# Changes to a minibinder against a YhcH/YjgK/YiaL family protein

Target, a YhcH/YjgK/YiaL family protein: MIFDHLDNAARYAALHPDFAVAFDFLKDNQVDQLPTGKHNIRGESIFAIISDDFGFGGQEQARLEAHQKYLDIQVVLAGTDVMGWQQLGACPQIQEPYSPERDVVFYSDQPLVWFKVPAQHFVIFYPEDTHAPLATAEKIRKIVFKILLKP

Starting binder: MTEEELQEIVDRLVEIAEKYPDMDEDDLPEEAEEVLDEIEGLSKKDRRRVVSKFPFEPLYDYITLGIDYDKAKGHKAIGRALVERFIKKEQ

Co-folded model of the target and the binder:
Amino acid sequence: MIFDHLDNAARYAALHPDFAVAFDFLKDNQVDQLPTGKHNIRGESIFAIISDDFGFGGQEQARLEAHQKYLDIQVVLAGTDVMGWQQLGACPQIQEPYSPERDVVFYSDQPLVWFKVPAQHFVIFYPEDTHAPLATAEKIRKIVFKILLKP
Amino acid sequence: MTEEELQEIVDRLVEIAEKYPDMDEDDLPEEAEEVLDEIEGLSKKDRRRVVSKFPFEPLYDYITLGIDYDKAKGHKAIGRALVERFIKKEQ
Repeated sequence: MIFDHLDNAARYAALHPDFAVAFDFLKDNQVDQLPTGKHNIRGESIFAIISDDFGFGGQEQARLEAHQKYLDIQVVLAGTDVMGWQQLGACPQIQEPYSPERDVVFYSDQPLVWFKVPAQHFVIFYPEDTHAPLATAEKIRKIVFKILLKP
Repeated sequence: MTEEELQEIVDRLVEIAEKYPDMDEDDLPEEAEEVLDEIEGLSKKDRRRVVSKFPFEPLYDYITLGIDYDKAKGHKAIGRALVERFIKKEQ
């Protein structure tokens, strides 16, 4: 996974051609004023989900999830998110099997790594990065970019 | 409290969520308030177990997939009330 401040986003642009598209969307739009929900950026290959909601509670309520079709760039716009992380290979306890329709699998394993993601920070989660976002009871405005991985 | 008793409480909340799809967490129907009062009478551990077992999938699908199920407003309202009353207040 990659965790950094948005001021350092250009450091990672060479890792994937569509990372610059996602970070340019933040610069080119007033994302704090956009409605919540799904925003198409480039067909099905890049979209964003804007939310402004309370988290699911604490670490006890958060669930480890992973994706197979899309990678995540999760950007906190307001508030502080709390995220768990575990390597996928260290998550043997499937809670809900992979759903192709939702592009998600859930695990009941407990993460050993927890970290705070303040406003103006982002996290990049690859398919091997099992993560438990929204492990807080506080209100968070965030944008999640979904970037389609090659089949 | 047993897993069966816990699930029975959660099932009542889900039934109410489906019965009142337009409810607001600031103006819950009396049926919902009655169940929330019952939950408030539980131990702190058991209140947290109810919150953990409540199905957040409608809210999850909205946040992670951008799918807004109109009928999911009841799940959203009850889920937010559970977090506000039994997680946020008790931290």

All structures and binding effects here came from computation, not measurement.

## Pro55→Tyr

Binder Pro55, in helix 3, had no consistent target contact. With tyrosine, the modelled interaction got much stronger, and this candidate became the incumbent. The new ring lay against target Phe56, probably burying hydrophobic surface, although the binder also shifted position.

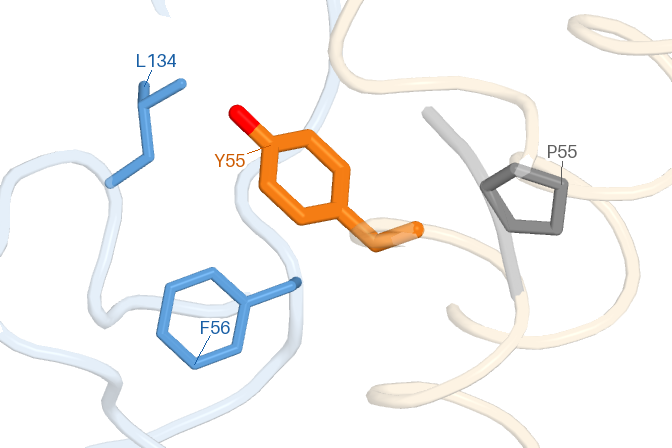
Pro55→Tyr near target Phe56 and Leu134, the old binder superimposed on the new pose (old side chain gray, new orange, target blue). Here and below, any dashes link polar atoms that lie close in one sampled model; only those that persist from model to model count as bonds in the text.

## Arg49→Ile + Glu84→Asp + Gln91→Asn

Binder Arg49 grazed target Gln61, Glu84 in helix 4 rested on target Phe54, and terminal Gln91 brushed target Ala137. Replacing all three was predicted to destabilize the complex severely. No reliable pose emerged to explain why.

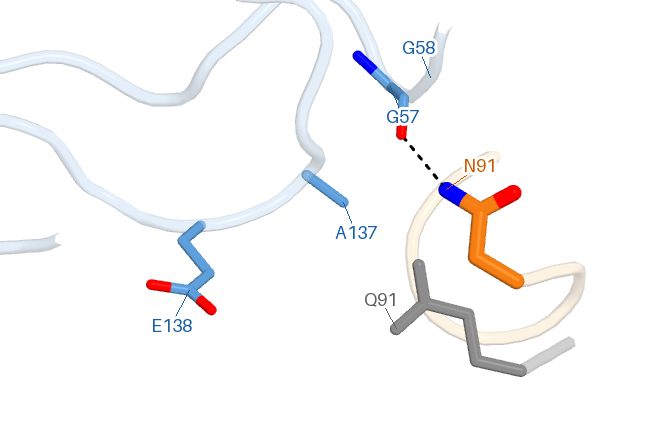
Gln91→Asn near target Gly57, Gly58, Ala137 and Glu138.

## Arg49→Ala + Phe56→Leu + Ile87→Leu

Binder Arg49 was peripheral, but binder Phe56 met target Phe56, Arg63 and Phe106, and Ile87 met target Gly57 and Ala137. The modelled interaction got far weaker. The binder could not be placed confidently; losing the aromatic ring was one possible cause.

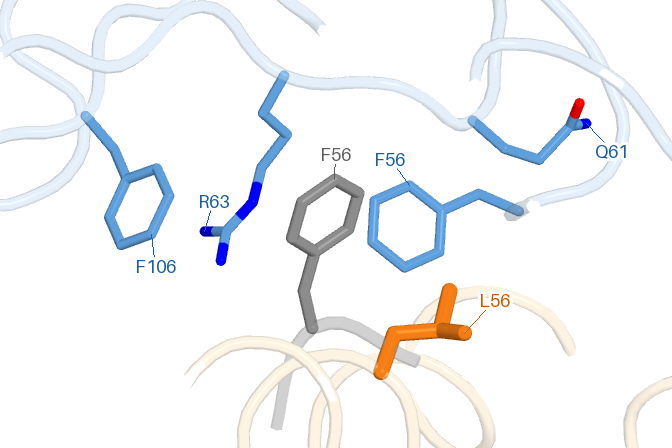
Phe56→Leu near target Phe56, Gln61, Arg63 and Phe106.

## Lys88→Glu

In helix 4, binder Lys88 lay against target Phe54 and Ala137. Reversing its charge greatly weakened the modelled interaction. Repulsion from nearby target Glu138 was plausible, but there was no dependable pose to check.

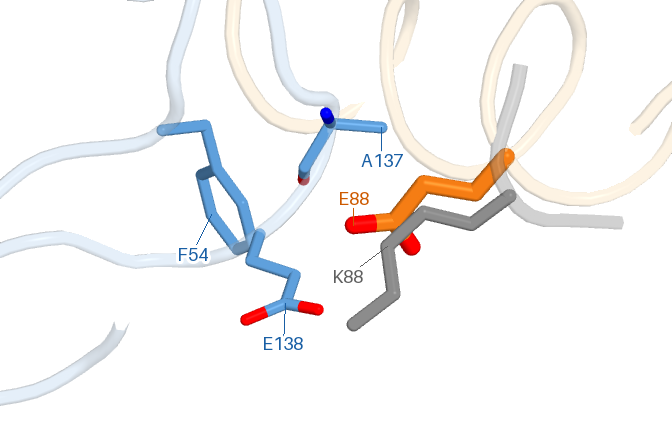
Lys88→Glu near target Phe54, Ala137 and Glu138.

## Tyr55→Ile + Ile63→Met + Lys76→Arg

Binder Tyr55 touched target Phe56, while Ile63 and, faintly, Lys76 touched target Asp53. Together the changes were predicted to destabilize the complex. Yet Ile55 added target Gln61, Met63 added target Phe56 and Leu134, and Arg76 formed a salt bridge with target Asp53. Losing the Tyr55 ring may have outweighed these gains.

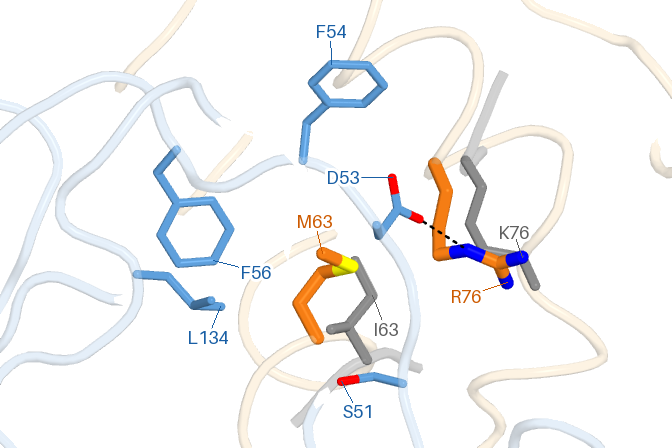
Ile63→Met + Lys76→Arg near target Asp53, Phe56 and Leu134.

## Tyr69→Leu

From a binder loop, Tyr69 covered target Thr36 and Gly37 and hydrogen-bonded to target Asp53. Leucine made the modelled interaction much weaker. It scarcely reached Thr36 and Gly37, suggesting that this site favored a flat ring able to hydrogen-bond.

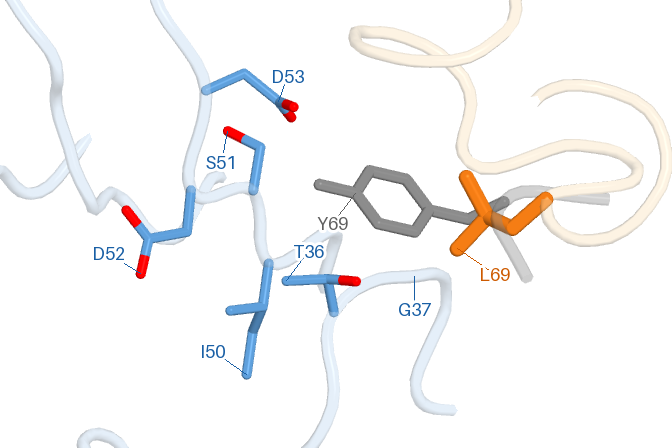
Tyr69→Leu near target Thr36, Gly37 and Asp53.

## Phe56→Tyr + Pro58→Val + Tyr69→His

Binder Phe56 sat among target Phe56, Arg63 and Phe106, Pro58 had no regular partner, and Tyr69 met target Thr36, Gly37 and Asp53. The modelled interaction got stronger, and all three changes entered the incumbent.

Tyr56 kept the packing, added target Ala62 and hydrogen-bonded to the backbone of target Arg63. His69 traded the Asp53 bond for bonds to the side chain and backbone of target Thr36, while Val58 stayed out of contact. The new hydrogen bonds probably helped, though no change was tested alone.

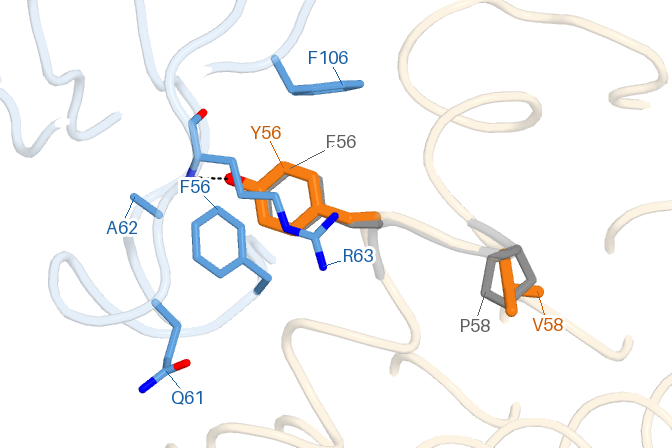
Phe56→Tyr + Pro58→Val near target Phe56, Ala62, Arg63 and Phe106.

## Tyr60→Leu

Binder Tyr60, in helix 3, hydrogen-bonded to target Glu65 and nestled against it, Val104 and Phe106. The change was predicted to destabilize the complex greatly. Leucine retained only target Phe106, apparently lacking both the reach and the polar tip for this site.

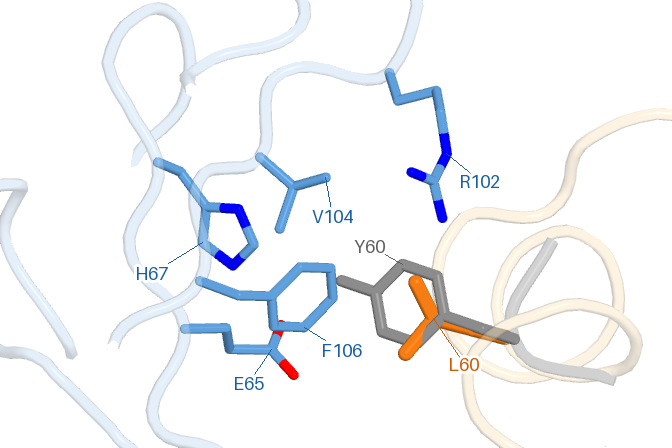
Tyr60→Leu near target Glu65, Val104 and Phe106.

## Arg49→Leu + Tyr56→His + Tyr60→Phe

Binder Arg49 skimmed target Gln61, while Tyr56 and Tyr60 hydrogen-bonded to target Arg63 and Glu65, respectively. A far weaker modelled interaction followed. Leu49 lost contact, and His56 bonded to the backbone of target Gln61 but left target Phe56 and Phe106. Phe60 preserved the packing without the Glu65 bond. Losing either tyrosine could have contributed.

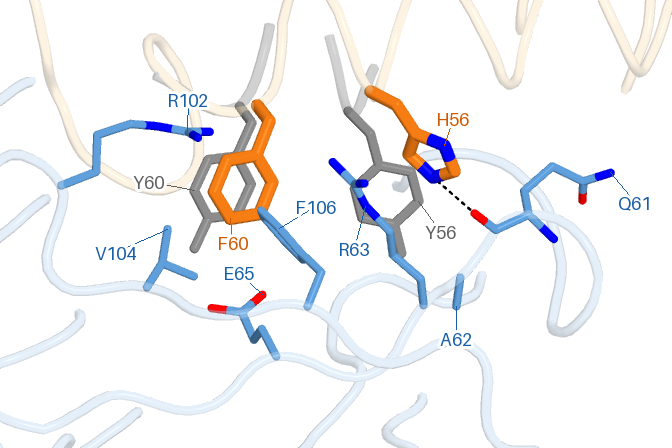
Tyr56→His + Tyr60→Phe near target Gln61, Arg63, Glu65 and Phe106.

## Tyr60→Lys

Lysine replaced binder Tyr60 opposite target Glu65, Val104 and Phe106. The modelled interaction weakened sharply. Lys60 formed a salt bridge with Glu65 and kept Phe106 but lost Val104, so charge pairing seemed a poor substitute for the ring's fit.

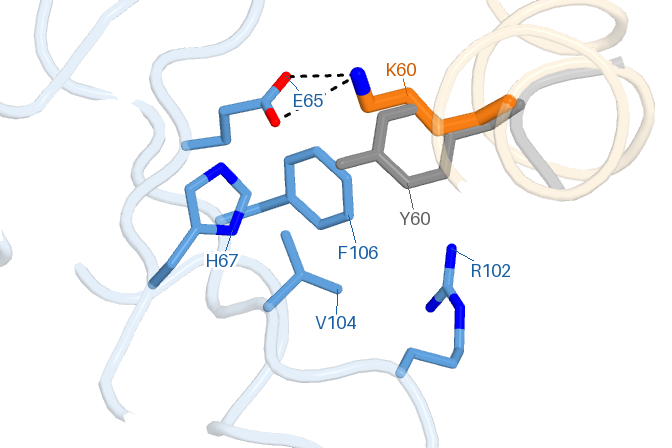
Tyr60→Lys near target Glu65, Val104 and Phe106.

## Tyr60→Lys + Leu65→Met + His69→Tyr

Binder Tyr60 bonded to target Glu65, Leu65 leaned on target Arg102, and His69 bonded to target Thr36. This combination was predicted to destabilize the complex markedly. Lys60 again missed target Val104, Met65 only brushed target Ile49 and Arg102, and Tyr69 lacked the bond to Thr36's backbone. Given the previous candidate, Lys60 probably sufficed for the loss.

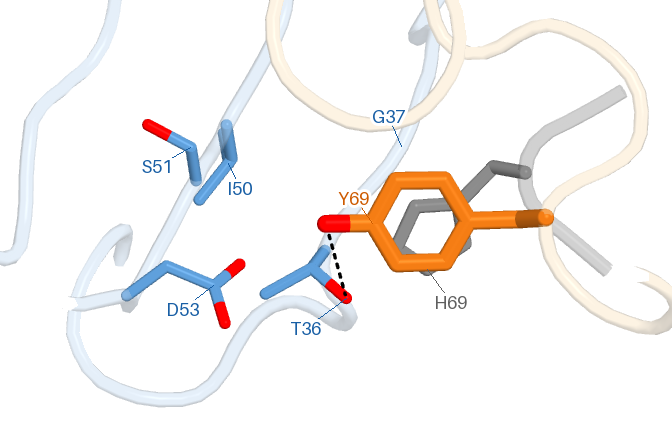
His69→Tyr near target Thr36, Gly37 and Asp53.

## Glu57→Asn

Binder Glu57, in helix 3, made only glancing contact with target Arg63. Asparagine left the modelled interaction about the same, and the incumbent stayed. Asn57 merely grazed target Arg63 and Glu96, consistent with a peripheral position.

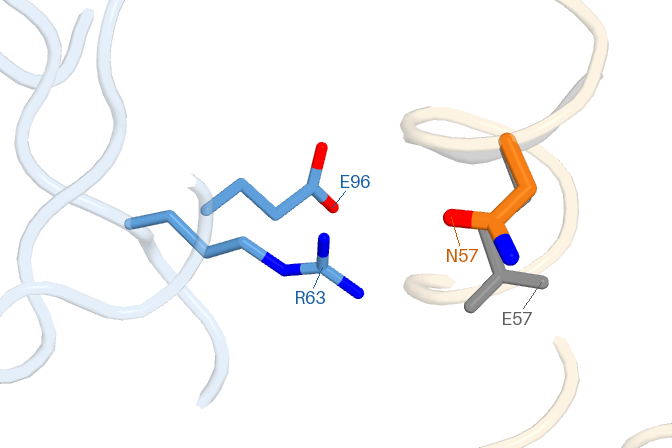
Glu57→Asn near target Arg63 and Glu96.

## Tyr56→Leu

Binder Tyr56 fitted among target Phe56, Ala62, Arg63 and Phe106. With leucine, the modelled interaction became much weaker. Leu56 touched only target Glu96 and Phe106 and made no backbone hydrogen bond, suggesting that tyrosine's ring and hydroxyl both mattered.

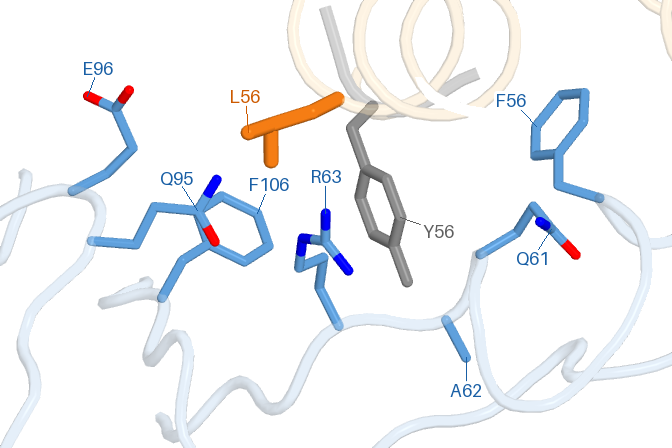
Tyr56→Leu near target Phe56, Arg63, Glu96 and Phe106.

## Glu57→Gln + Tyr60→Gln + Leu65→Lys

Binder Glu57, Tyr60 and Leu65 faced target Arg63, Glu65 and Arg102, respectively. Their replacement was predicted to destabilize the complex heavily. Without a trustworthy pose, the missing Tyr60 ring and a positive charge beside target Arg102 remained only possible explanations.

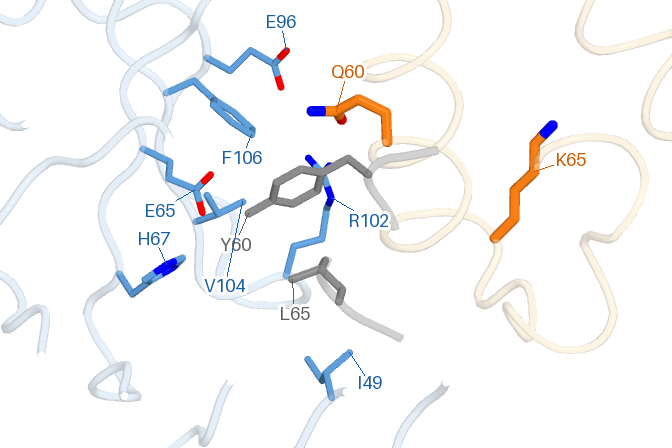
Tyr60→Gln + Leu65→Lys, superimposed on the earlier pose, near target Glu65, Arg102, Val104 and Phe106.

## Val83→Leu

In helix 4, binder Val83 contacted target Phe54, Phe56 and Ala137. The modelled interaction was essentially unchanged, so valine stayed. Leu83 kept only Phe54, but binder Tyr60 and Ile63 gained contact with target Phe56, perhaps compensating.

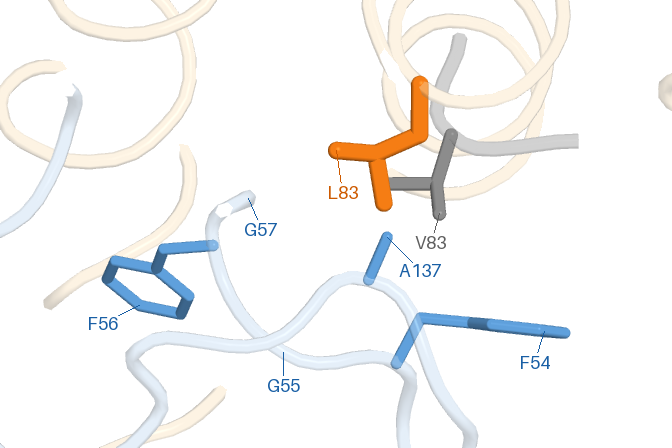
Val83→Leu near target Phe54, Phe56 and Ala137.

## Glu57→Gly + Tyr60→Leu + Ile87→Leu

Binder Glu57 skimmed target Arg63, Tyr60 bonded to target Glu65, and Ile87 rested on target Gly57 and Ala137. The modelled interaction got weaker. Gly57 lost contact, Leu60 kept only target Phe106, and Leu87 sat loosely. Losing Tyr60 was the likely cause, though the contacts did not explain why this candidate fared less badly than Tyr60→Leu alone.

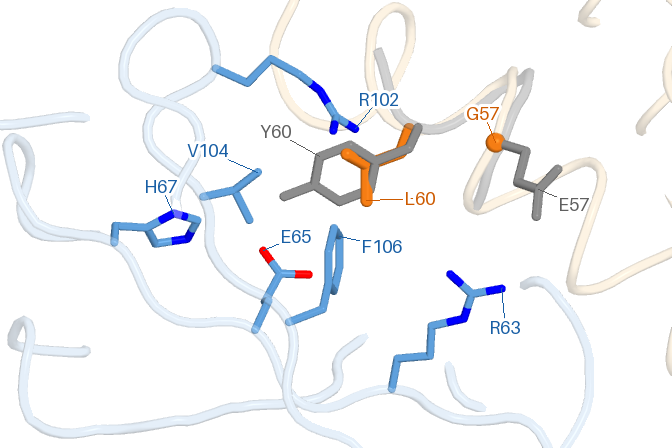
Glu57→Gly + Tyr60→Leu near target Arg63, Glu65 and Phe106.

## Lys76→Asn + Glu84→Tyr + Lys88→Tyr

Binder Lys76 formed a salt bridge with target Asp53, Glu84 touched target Phe54, and Lys88 touched target Ala137. These changes were predicted to destabilize the complex. Neither Asn76 nor Tyr84 held any lasting contact, and Tyr88's packing against target Phe54 apparently did not make up the difference.

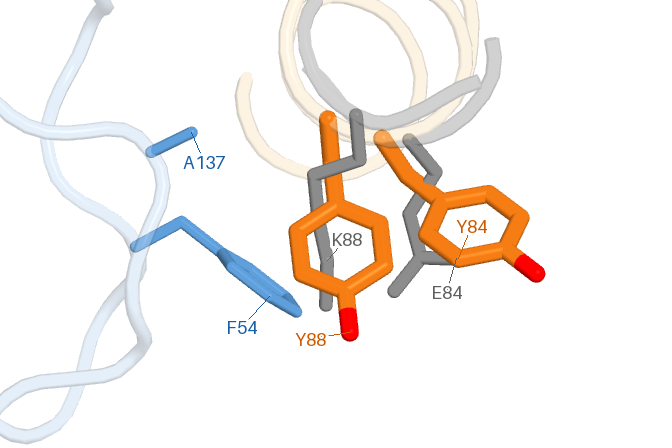
Glu84→Tyr + Lys88→Tyr near target Phe54 and Ala137.

## Ile63→Arg + Arg80→Val + Val83→Trp

Binder Ile63 touched target Asp53, Arg80 paired with that aspartate and met target Phe54, and Val83 contacted target Phe54, Phe56 and Ala137. The changes were predicted to stabilize the complex, making this candidate the incumbent.

All three new side chains gathered on target Phe54. Trp83 also reached target Glu138 and Lys139 and hydrogen-bonded to the backbone of target Ala137. This broader packing may have outweighed the lost salt bridges from binder Lys76 and Arg80 to Asp53, but no single change could be credited.

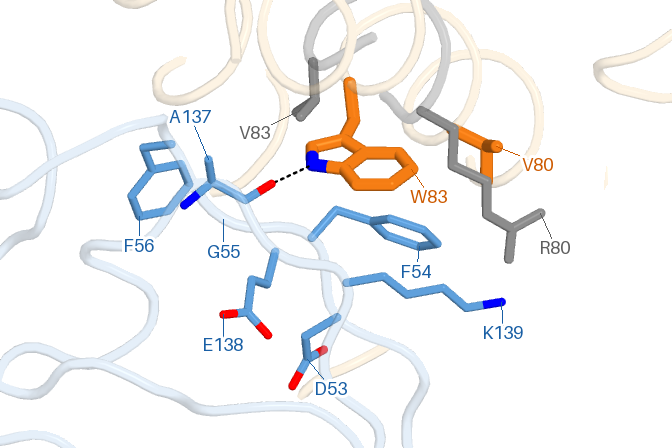
Arg80→Val + Val83→Trp near target Phe54, Ala137, Glu138 and Lys139.

## The resulting design and what the target favored

The last candidate was the best overall, with a far stronger modelled interaction than the start. It carried Pro55→Tyr + Phe56→Tyr + Pro58→Val + Ile63→Arg + Tyr69→His + Arg80→Val + Val83→Trp.

Final binder: MTEEELQEIVDRLVEIAEKYPDMDEDDLPEEAEEVLDEIEGLSKKDRRRVVSKFYYEVLYDYRTLGIDHDKAKGHKAIGVALWERFIKKEQ

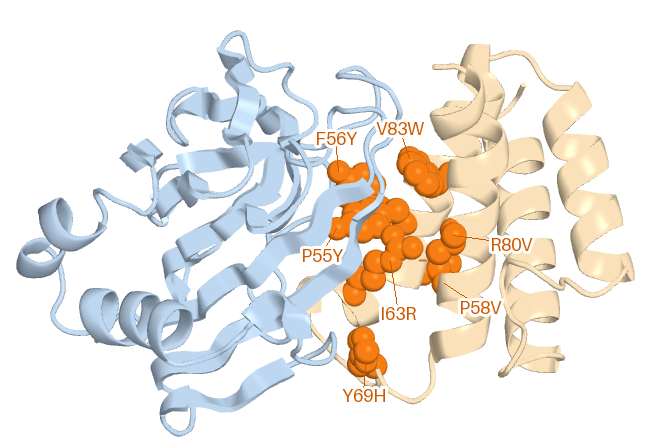
The final complex, with the target pale blue, the binder pale orange and side chains differing from the start as orange spheres.

The predictions favored tyrosines along binder helix 3: Tyr55 against target Phe56, Tyr56 among target Phe56 and Phe106 with a bond to the Arg63 backbone, and Tyr60 over target Val104 and Phe106 with a bond to Glu65. Nearby, binder Asp61 and Leu65 engaged target Arg102, though neither was tested alone. Binder position 69 favored a polar ring beside target Thr36. Around target Phe54, binder Arg63, Val80 and the large aromatic Trp83 were favored as a group.

The predictions argued against leucine at binder positions 56, 60 or 69, lysine at 60 and glutamate at 88, whereas position 57 tolerated asparagine. Overall, they favored rings that could both pack and hydrogen-bond, and an added salt bridge did not make up for losing one.